Scientist: The target is a nuclear transport factor 2 family protein from Actinomycetes.

Target sequence: MSAFPDNLRKAISTHDLEALVACFTQDYRCDMPTHPARSFVGQDVVRKNWTGLFARVPDIEARVLRSVQDGDVVWSEWEMTGTAVDDTRFLARGVVVAHTEGDRVAQANFYLDPVERDGA

Starting binder: QNPRDYFKSVDELIEFLEKMAAEEGNEIKRQSLEAIIDVLERAKERGEDEDAALARGFRALERLLAQ

A model of the two together, with the target as the first chain:
């Protein structure tokens, strides 16, 4: 059984940047199929992106709602919450399809986005 | 806590945060302090009520320090 997604959930909820980065391989490929321009490669980009998110949502917490493992592929459903520094509610939901190498994610499709408010 | 017990104006809070950010060695915390400063500066540019802006910035600082 892969340490993902619980290792990532814990790193996010404890605000542990280096533990978070360590959940991914050095040359990790993040594909964002619904926002392809946001796709990237490398742990350094993971660190940069999450440094920014932790800074803007200092109390961020993550929940894994469900997960299924099929060999080296883990499918997980997520919710992330917090209060941004501009006093607005941060809420993101979605799915991550992760291809693992040992305890680390080598490639993932990220379908995890801010929840849009209806009628707001 | 009443923000006016600690800061007389949004400008005073900004100056305090700038000093904190300049001395902060942790990159994430420094970026959080800078983000709070940005929120306050935008509020000034929009002419937001000063008590409301000060309260919002103070809450953000309190949350950051509680981490």

Colleague: None of these binders has been made or tested; structures and outcomes alike are computed.

Scientist: Briefly, what does Arg63Gly do to predicted binding?

Colleague: Impairs it severely. In the starting design, Arg63 on the binder's third helix rests against the target's Thr83 and forms a salt bridge with its Asp87. Glycine can do neither and tends to loosen helices, which may be why no reliable bound arrangement emerges. The starting design stays the current lead.

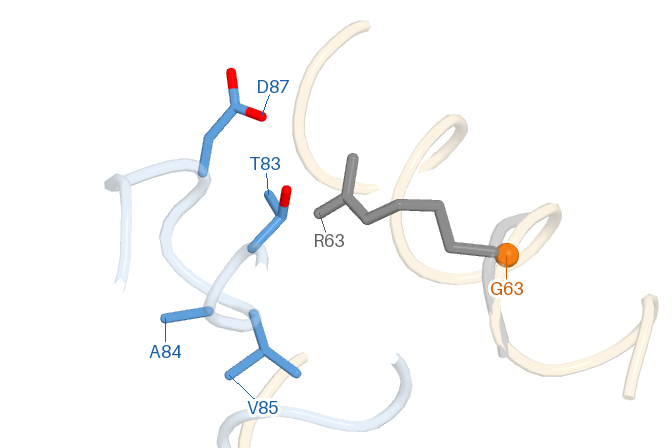
Arg63Gly overlaid on the earlier pose near target Thr83 and Asp87, with the old side chain gray, the new residue orange and target residues blue. Dashes in these pictures mark polar contacts in a single prediction; a bond that most other predictions lack is treated as absent in the text.

Scientist: Is the effect of Arg63Lys on predicted affinity positive, negative, or null?

Colleague: Negative, though less so than with glycine. Lysine keeps the charge, yet its complex is uncertain. Pairing with the target's Asp87 may depend on arginine's longer reach and its flat guanidinium group, which offers several hydrogen bond donors.

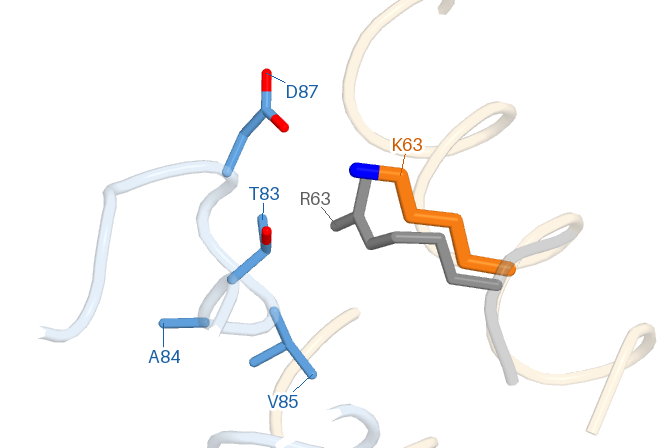
Arg63Lys beside target Thr83, Ala84, Val85 and Asp87.

Scientist: Your verdict on Ile28Leu: a predicted help, a hindrance, or neither?

Colleague: A hindrance. Ile28, on the binder's second helix, sits against a largely nonpolar patch formed by the target's Leu17, Thr51, Phe54 and Ala55. With leucine, the binder has no dependable placement. The two are equally large but branch differently, so shape probably matters here.

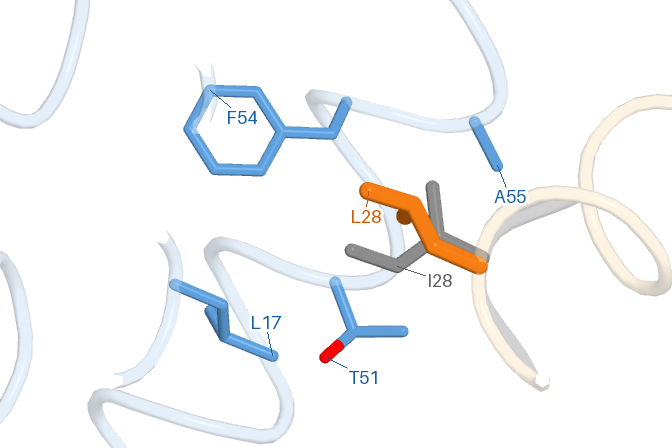
Ile28Leu with target Leu17, Thr51, Phe54 and Ala55.

Scientist: What about Glu45Asp and predicted binding?

Colleague: Essentially no effect. This position on the binder's second helix makes no lasting contact with the target in either form, so shortening the acid has little to disturb. The current lead keeps glutamate.

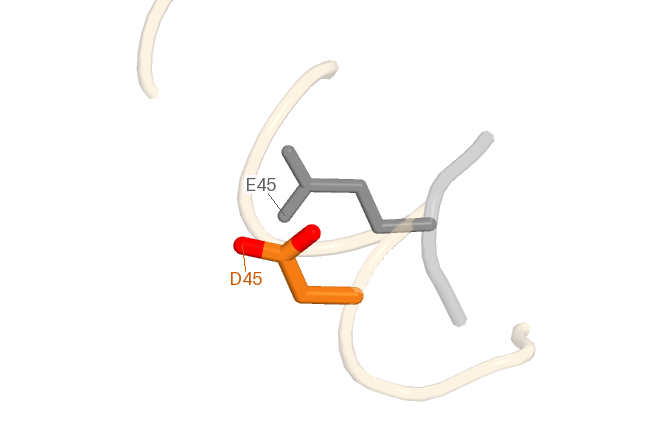
Glu45Asp, with no target residue near enough to draw.

Scientist: Is the expected effect of Ser32Pro, Ile36Val and Val39Ile together positive, negative, or null?

Colleague: Strongly negative. Along the binder's second helix, Ser32 hydrogen bonds to the backbone of target Ala55, Ile36 touches target Val85, and Val39 touches target Asp86. The variant yields no trustworthy complex. Proline removes the hydroxyl and can kink a helix, making it a suspect, but this step cannot separate the three substitutions.

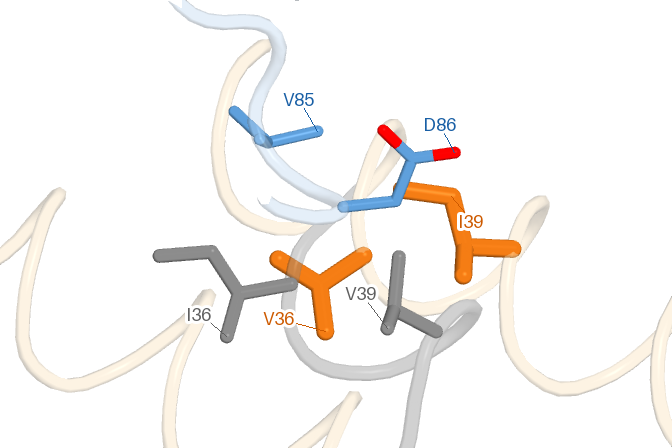
Val39Ile and Ile36Val near target Val85 and Asp86.

Scientist: Would Ala35Leu be predicted to help, hinder, or do neither?

Colleague: Help, and greatly. Ala35, on the binder's second helix, only grazes the target's Val85. Leucine reaches that residue as well as the target's Ala55 and Arg56. It probably fills a gap and buries nonpolar surface, while suiting the helix well. This variant becomes the current lead.

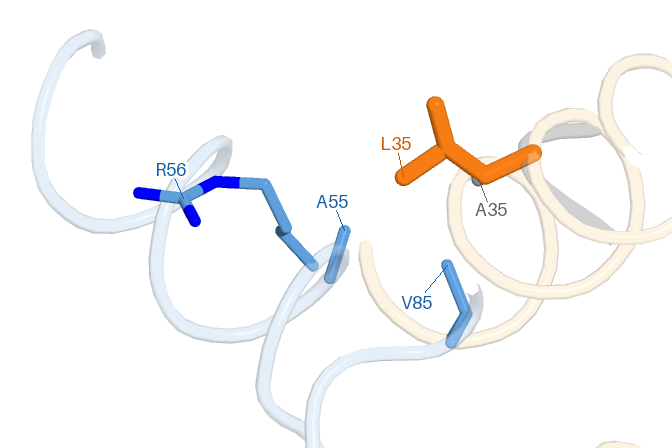
Ala35Leu among target Ala55, Arg56 and Val85.

Scientist: Briefly, how does predicted binding respond to Ile28Val, Gln31Glu and Leu35Phe?

Colleague: It falls sharply, and the way the binder docks becomes unclear. Valine shortens the side chain facing the target's Phe54. Glutamate puts a charge where glutamine skims the target's Thr51, Gly52 and Ala55. Phenylalanine brings a rigid ring into the space leucine occupies. Any of these could contribute, so the current lead stands.

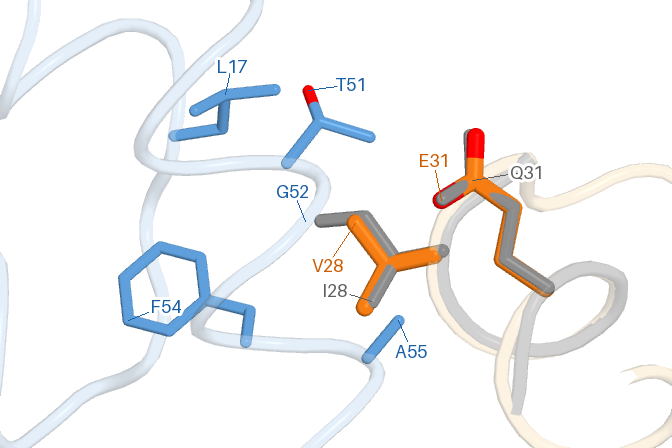
Ile28Val and Gln31Glu with target Leu17, Thr51, Gly52, Phe54 and Ala55.

Scientist: Positive, negative, or null for predicted affinity: Gln31Met, Ile36Leu and Leu64Ile?

Colleague: Positive. Met31 settles against the target's Thr51 and Ala55, which glutamine only brushed. Leu36 keeps the contact with target Val85, and Ile64, on the third helix, keeps the one with target Pro58. The binder's Arg63 also gains hydrogen bonds to the backbone of target Thr83 and Ala84, although its Leu35 loses target Val85 and its Gln67 loses target Asp59. The fit may be better overall, but no single substitution can take the credit. All three enter the current lead.

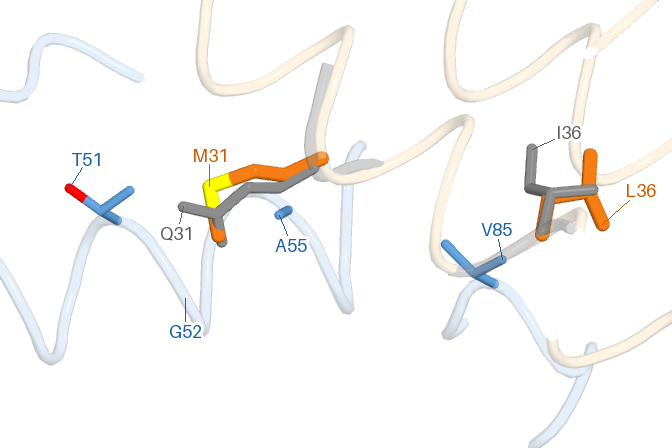
Gln31Met and Ile36Leu with target Thr51, Gly52, Ala55 and Val85.

Scientist: What is your verdict on Ile28Asn, Arg56Pro and Arg63His for predicted binding?

Colleague: A major hindrance, with no convincing complex. Asparagine puts a polar group where isoleucine meets the target's Phe54 and Ala55. Proline interrupts the third helix where the binder's Arg56 leans on target Asp87. Histidine is short and mostly neutral, an unlikely stand-in for Arg63's salt bridge. The blame cannot be divided among them.

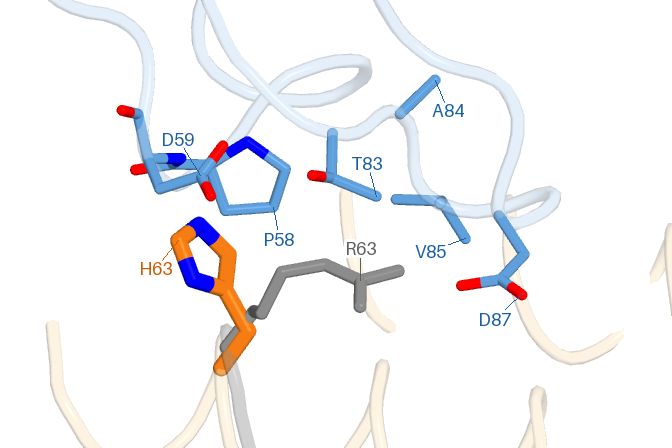
Arg63His overlaid on the earlier pose near target Thr83, Ala84 and Asp87.

Scientist: Briefly, Arg59Asn and predicted binding?

Colleague: No real effect. Arg59, on the binder's third helix, forms a salt bridge with target Asp87, whereas asparagine has no steady partner. Meanwhile, the binder's Arg63 picks up a contact with target Asp59. The lost bridge seems dispensable, perhaps because Arg63 already pairs with Asp87. The current lead keeps Arg59.

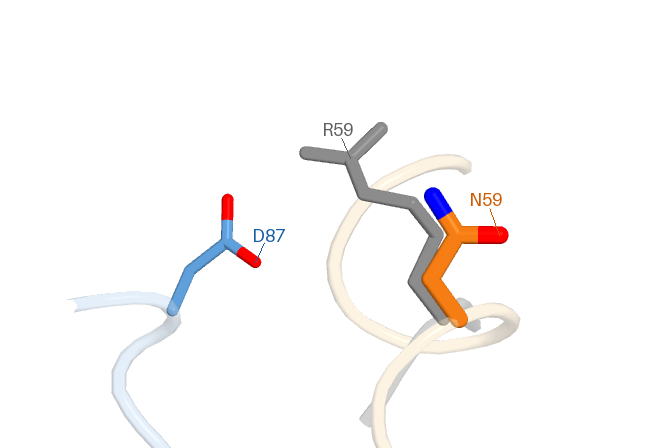
Arg59Asn beside target Asp87.

Scientist: Is Ile64Arg positive, negative, or null for computed affinity?

Colleague: Negative. Isoleucine lies against the ring of target Pro58, while arginine finds no stable contact. The binder's Leu36 and Ala60 also lose target Val85, and its Arg63 loses the hydrogen bond to target Thr83. A long, charged side chain seems poorly suited to this nonpolar spot, and the disturbance reaches its neighbors.

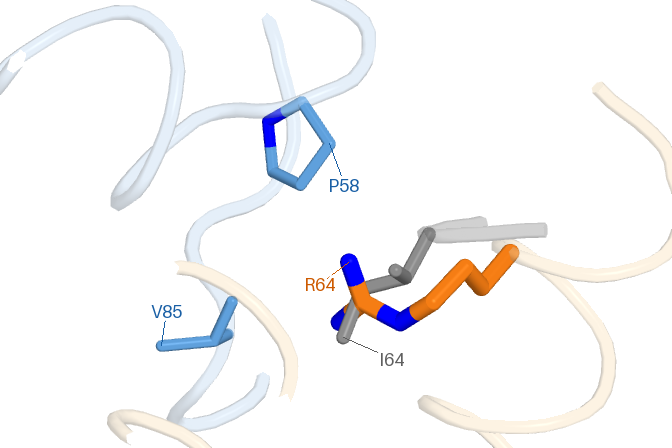
Ile64Arg near target Pro58 and Val85.

Scientist: Are Ser32Ile, Asp49Asn and Ile64Leu an expected help, a hindrance, or neither?

Colleague: A serious hindrance, leaving the binder without a credible placement. Binder Asp49 lies in a loop with no regular target contact, and Leu64 restores a residue that met target Pro58 in earlier designs. Suspicion therefore falls on Ser32Ile, which adds bulk and removes the hydrogen bond to target Ala55, though this step does not isolate it.

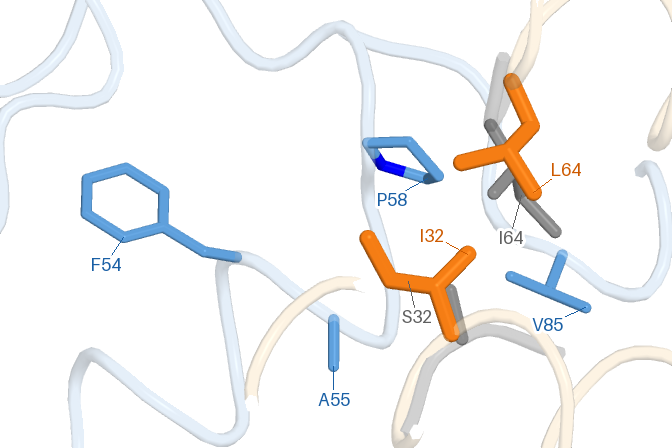
Ser32Ile and Ile64Leu overlaid on the earlier pose with target Phe54, Ala55, Pro58 and Val85.

Scientist: In short, what does Ile64Met do to modelled binding?

Colleague: Impairs it. Methionine touches the target's Val85 instead of its Pro58. The binder's Leu35 regains Val85, but its Leu36 and Ala60 lose that contact, and its Arg63 loses the hydrogen bond to target Thr83. Taken with the arginine result, this suggests that position 64 needs a compact, branched side chain that stays on Pro58.

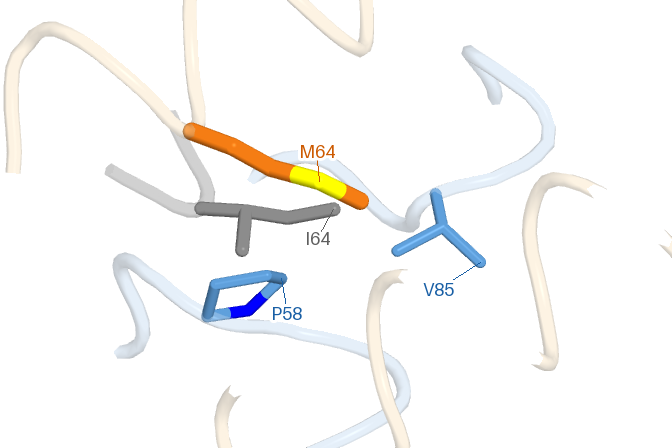
Ile64Met near target Pro58 and Val85.

Scientist: Does Met31Arg have a positive, negative, or null effect on predicted affinity?

Colleague: Null, or close to it. Arginine keeps methionine's contact with target Thr51 but gives up target Ala55, while the binder's Arg63 gains contacts with target Pro58 and Asp59. Arginine's hydrocarbon stem may do part of methionine's job, so this position appears fairly tolerant. Met31 stays in the current lead.

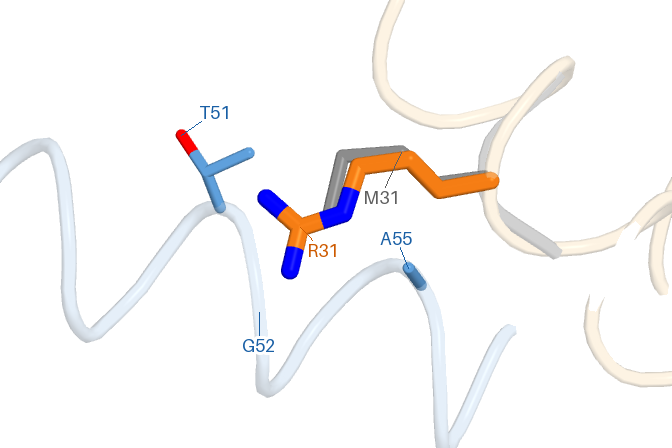
Met31Arg with target Thr51, Gly52 and Ala55.

Scientist: And your verdict on Ser32Trp: a predicted help, a hindrance, or neither?

Colleague: A large hindrance. Serine sits close against target Ala55 and hydrogen bonds to its backbone. With tryptophan, no well-defined complex appears. The ring probably has no room there and cannot reproduce the hydroxyl's bond. That fits the earlier variants carrying proline or isoleucine here, and this time the substitution stands alone.

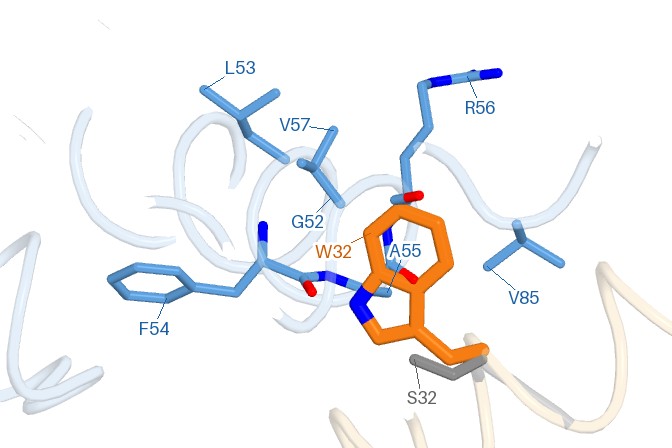
Ser32Trp overlaid on the earlier pose beside target residues Gly52 through Val57 and Val85.

Scientist: Briefly, Ser32Ile, Ala60Val and Arg63Met, and their effect on predicted binding?

Colleague: They impair it badly, and the bound arrangement is unresolved. Isoleucine again removes the hydroxyl facing target Ala55. Valine enlarges the binder's Ala60, which already touches target Val85. Methionine can supply neither Arg63's salt bridge to target Asp87 nor its hydrogen bonds to target Thr83 and Ala84. With so much changed, valine's own effect is unknown.

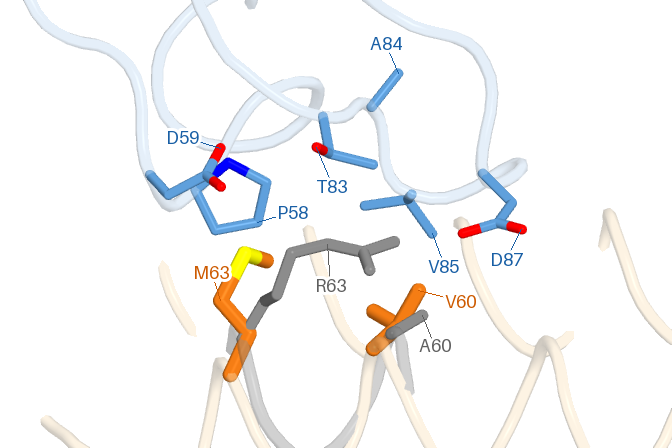
Arg63Met and Ala60Val overlaid on the earlier pose near target Thr83, Ala84, Val85 and Asp87.

Scientist: Are Leu36Pro, Arg59Tyr and Gln67Ser positive, negative, or null for expected affinity?

Colleague: Very negative, with no reliable docking. Proline replaces the leucine on target Val85 and may distort the second helix. Tyrosine removes a salt bridge to target Asp87, although asparagine did that at little cost. Serine shortens the binder's terminal residue, which touches target Pro58. Proline is the likeliest cause, but that is an inference.

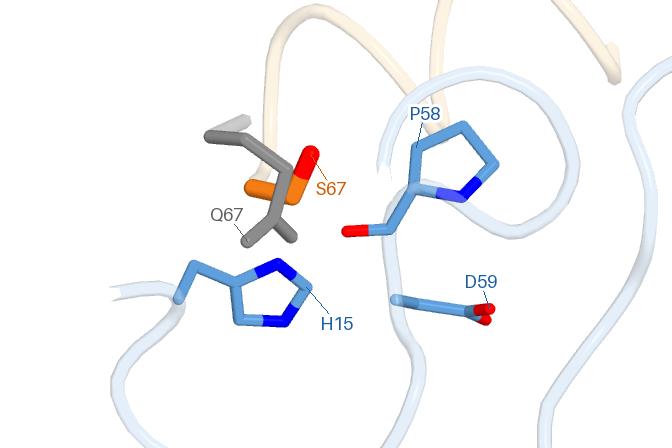
Gln67Ser overlaid on the earlier pose with target His15, Pro58 and Asp59.

Scientist: Could you give me your verdict on Glu27Tyr, Met31Glu and Arg63Trp for predicted binding?

Colleague: A considerable hindrance, and the complex is again uncertain. The binder's Glu27 hardly reaches target Thr51, so contacts say little about tyrosine there. Glutamate puts an acid where methionine covers target Thr51 and Ala55. Tryptophan removes Arg63's charge pairing with target Asp87, a plausible cause given the single substitutions there, though the others may contribute.

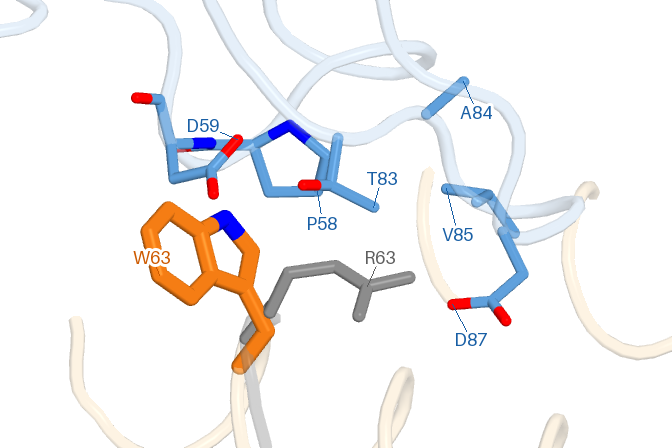
Arg63Trp overlaid on the earlier pose near target Thr83, Ala84 and Asp87.

Scientist: Which design comes out best overall?

Colleague: The current lead, carrying Ala35Leu together with Gln31Met, Ile36Leu and Leu64Ile. It is predicted to bind far better than the starting design, with a confidently modelled interface.

Its sequence is: QNPRDYFKSVDELIEFLEKMAAEEGNEIKRMSLELLIDVLERAKERGEDEDAALARGFRALERILAQ

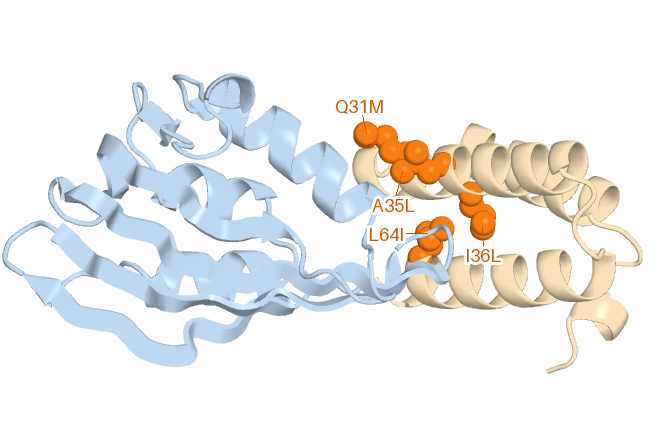
The whole final complex, with the target pale blue, the binder pale orange and side chains that differ from the start as orange spheres.

Scientist: So what does this target want from a binder?

Colleague: The predictions favor two helices presenting closely fitted nonpolar side chains, plus well-placed polar anchors. On the binder's second helix, they favor isoleucine at 28 against target Phe54 and Ala55, a small serine at 32 bonding to the backbone of target Ala55, and leucine at 35 against target Ala55 and Arg56. That leucine is the clearest single gain. Binder Leu36 and Val39 extend the surface to target Val85 and Asp86, though neither is varied alone.

On the third helix, they favor arginine at 63, pairing with target Asp87 and bonding to the backbone of target Thr83 and Ala84, and a branched nonpolar residue such as isoleucine at 64 on target Pro58. Binder positions 31, 45 and 59 allow some freedom, accepting arginine, aspartate and asparagine respectively.

The predictions argue against bulk at binder position 32, long flexible side chains at 64, and even conservative replacements for Ile28 or Arg63. Proline within either helix and glutamate at 31 also look unwise, although they appear only alongside other substitutions.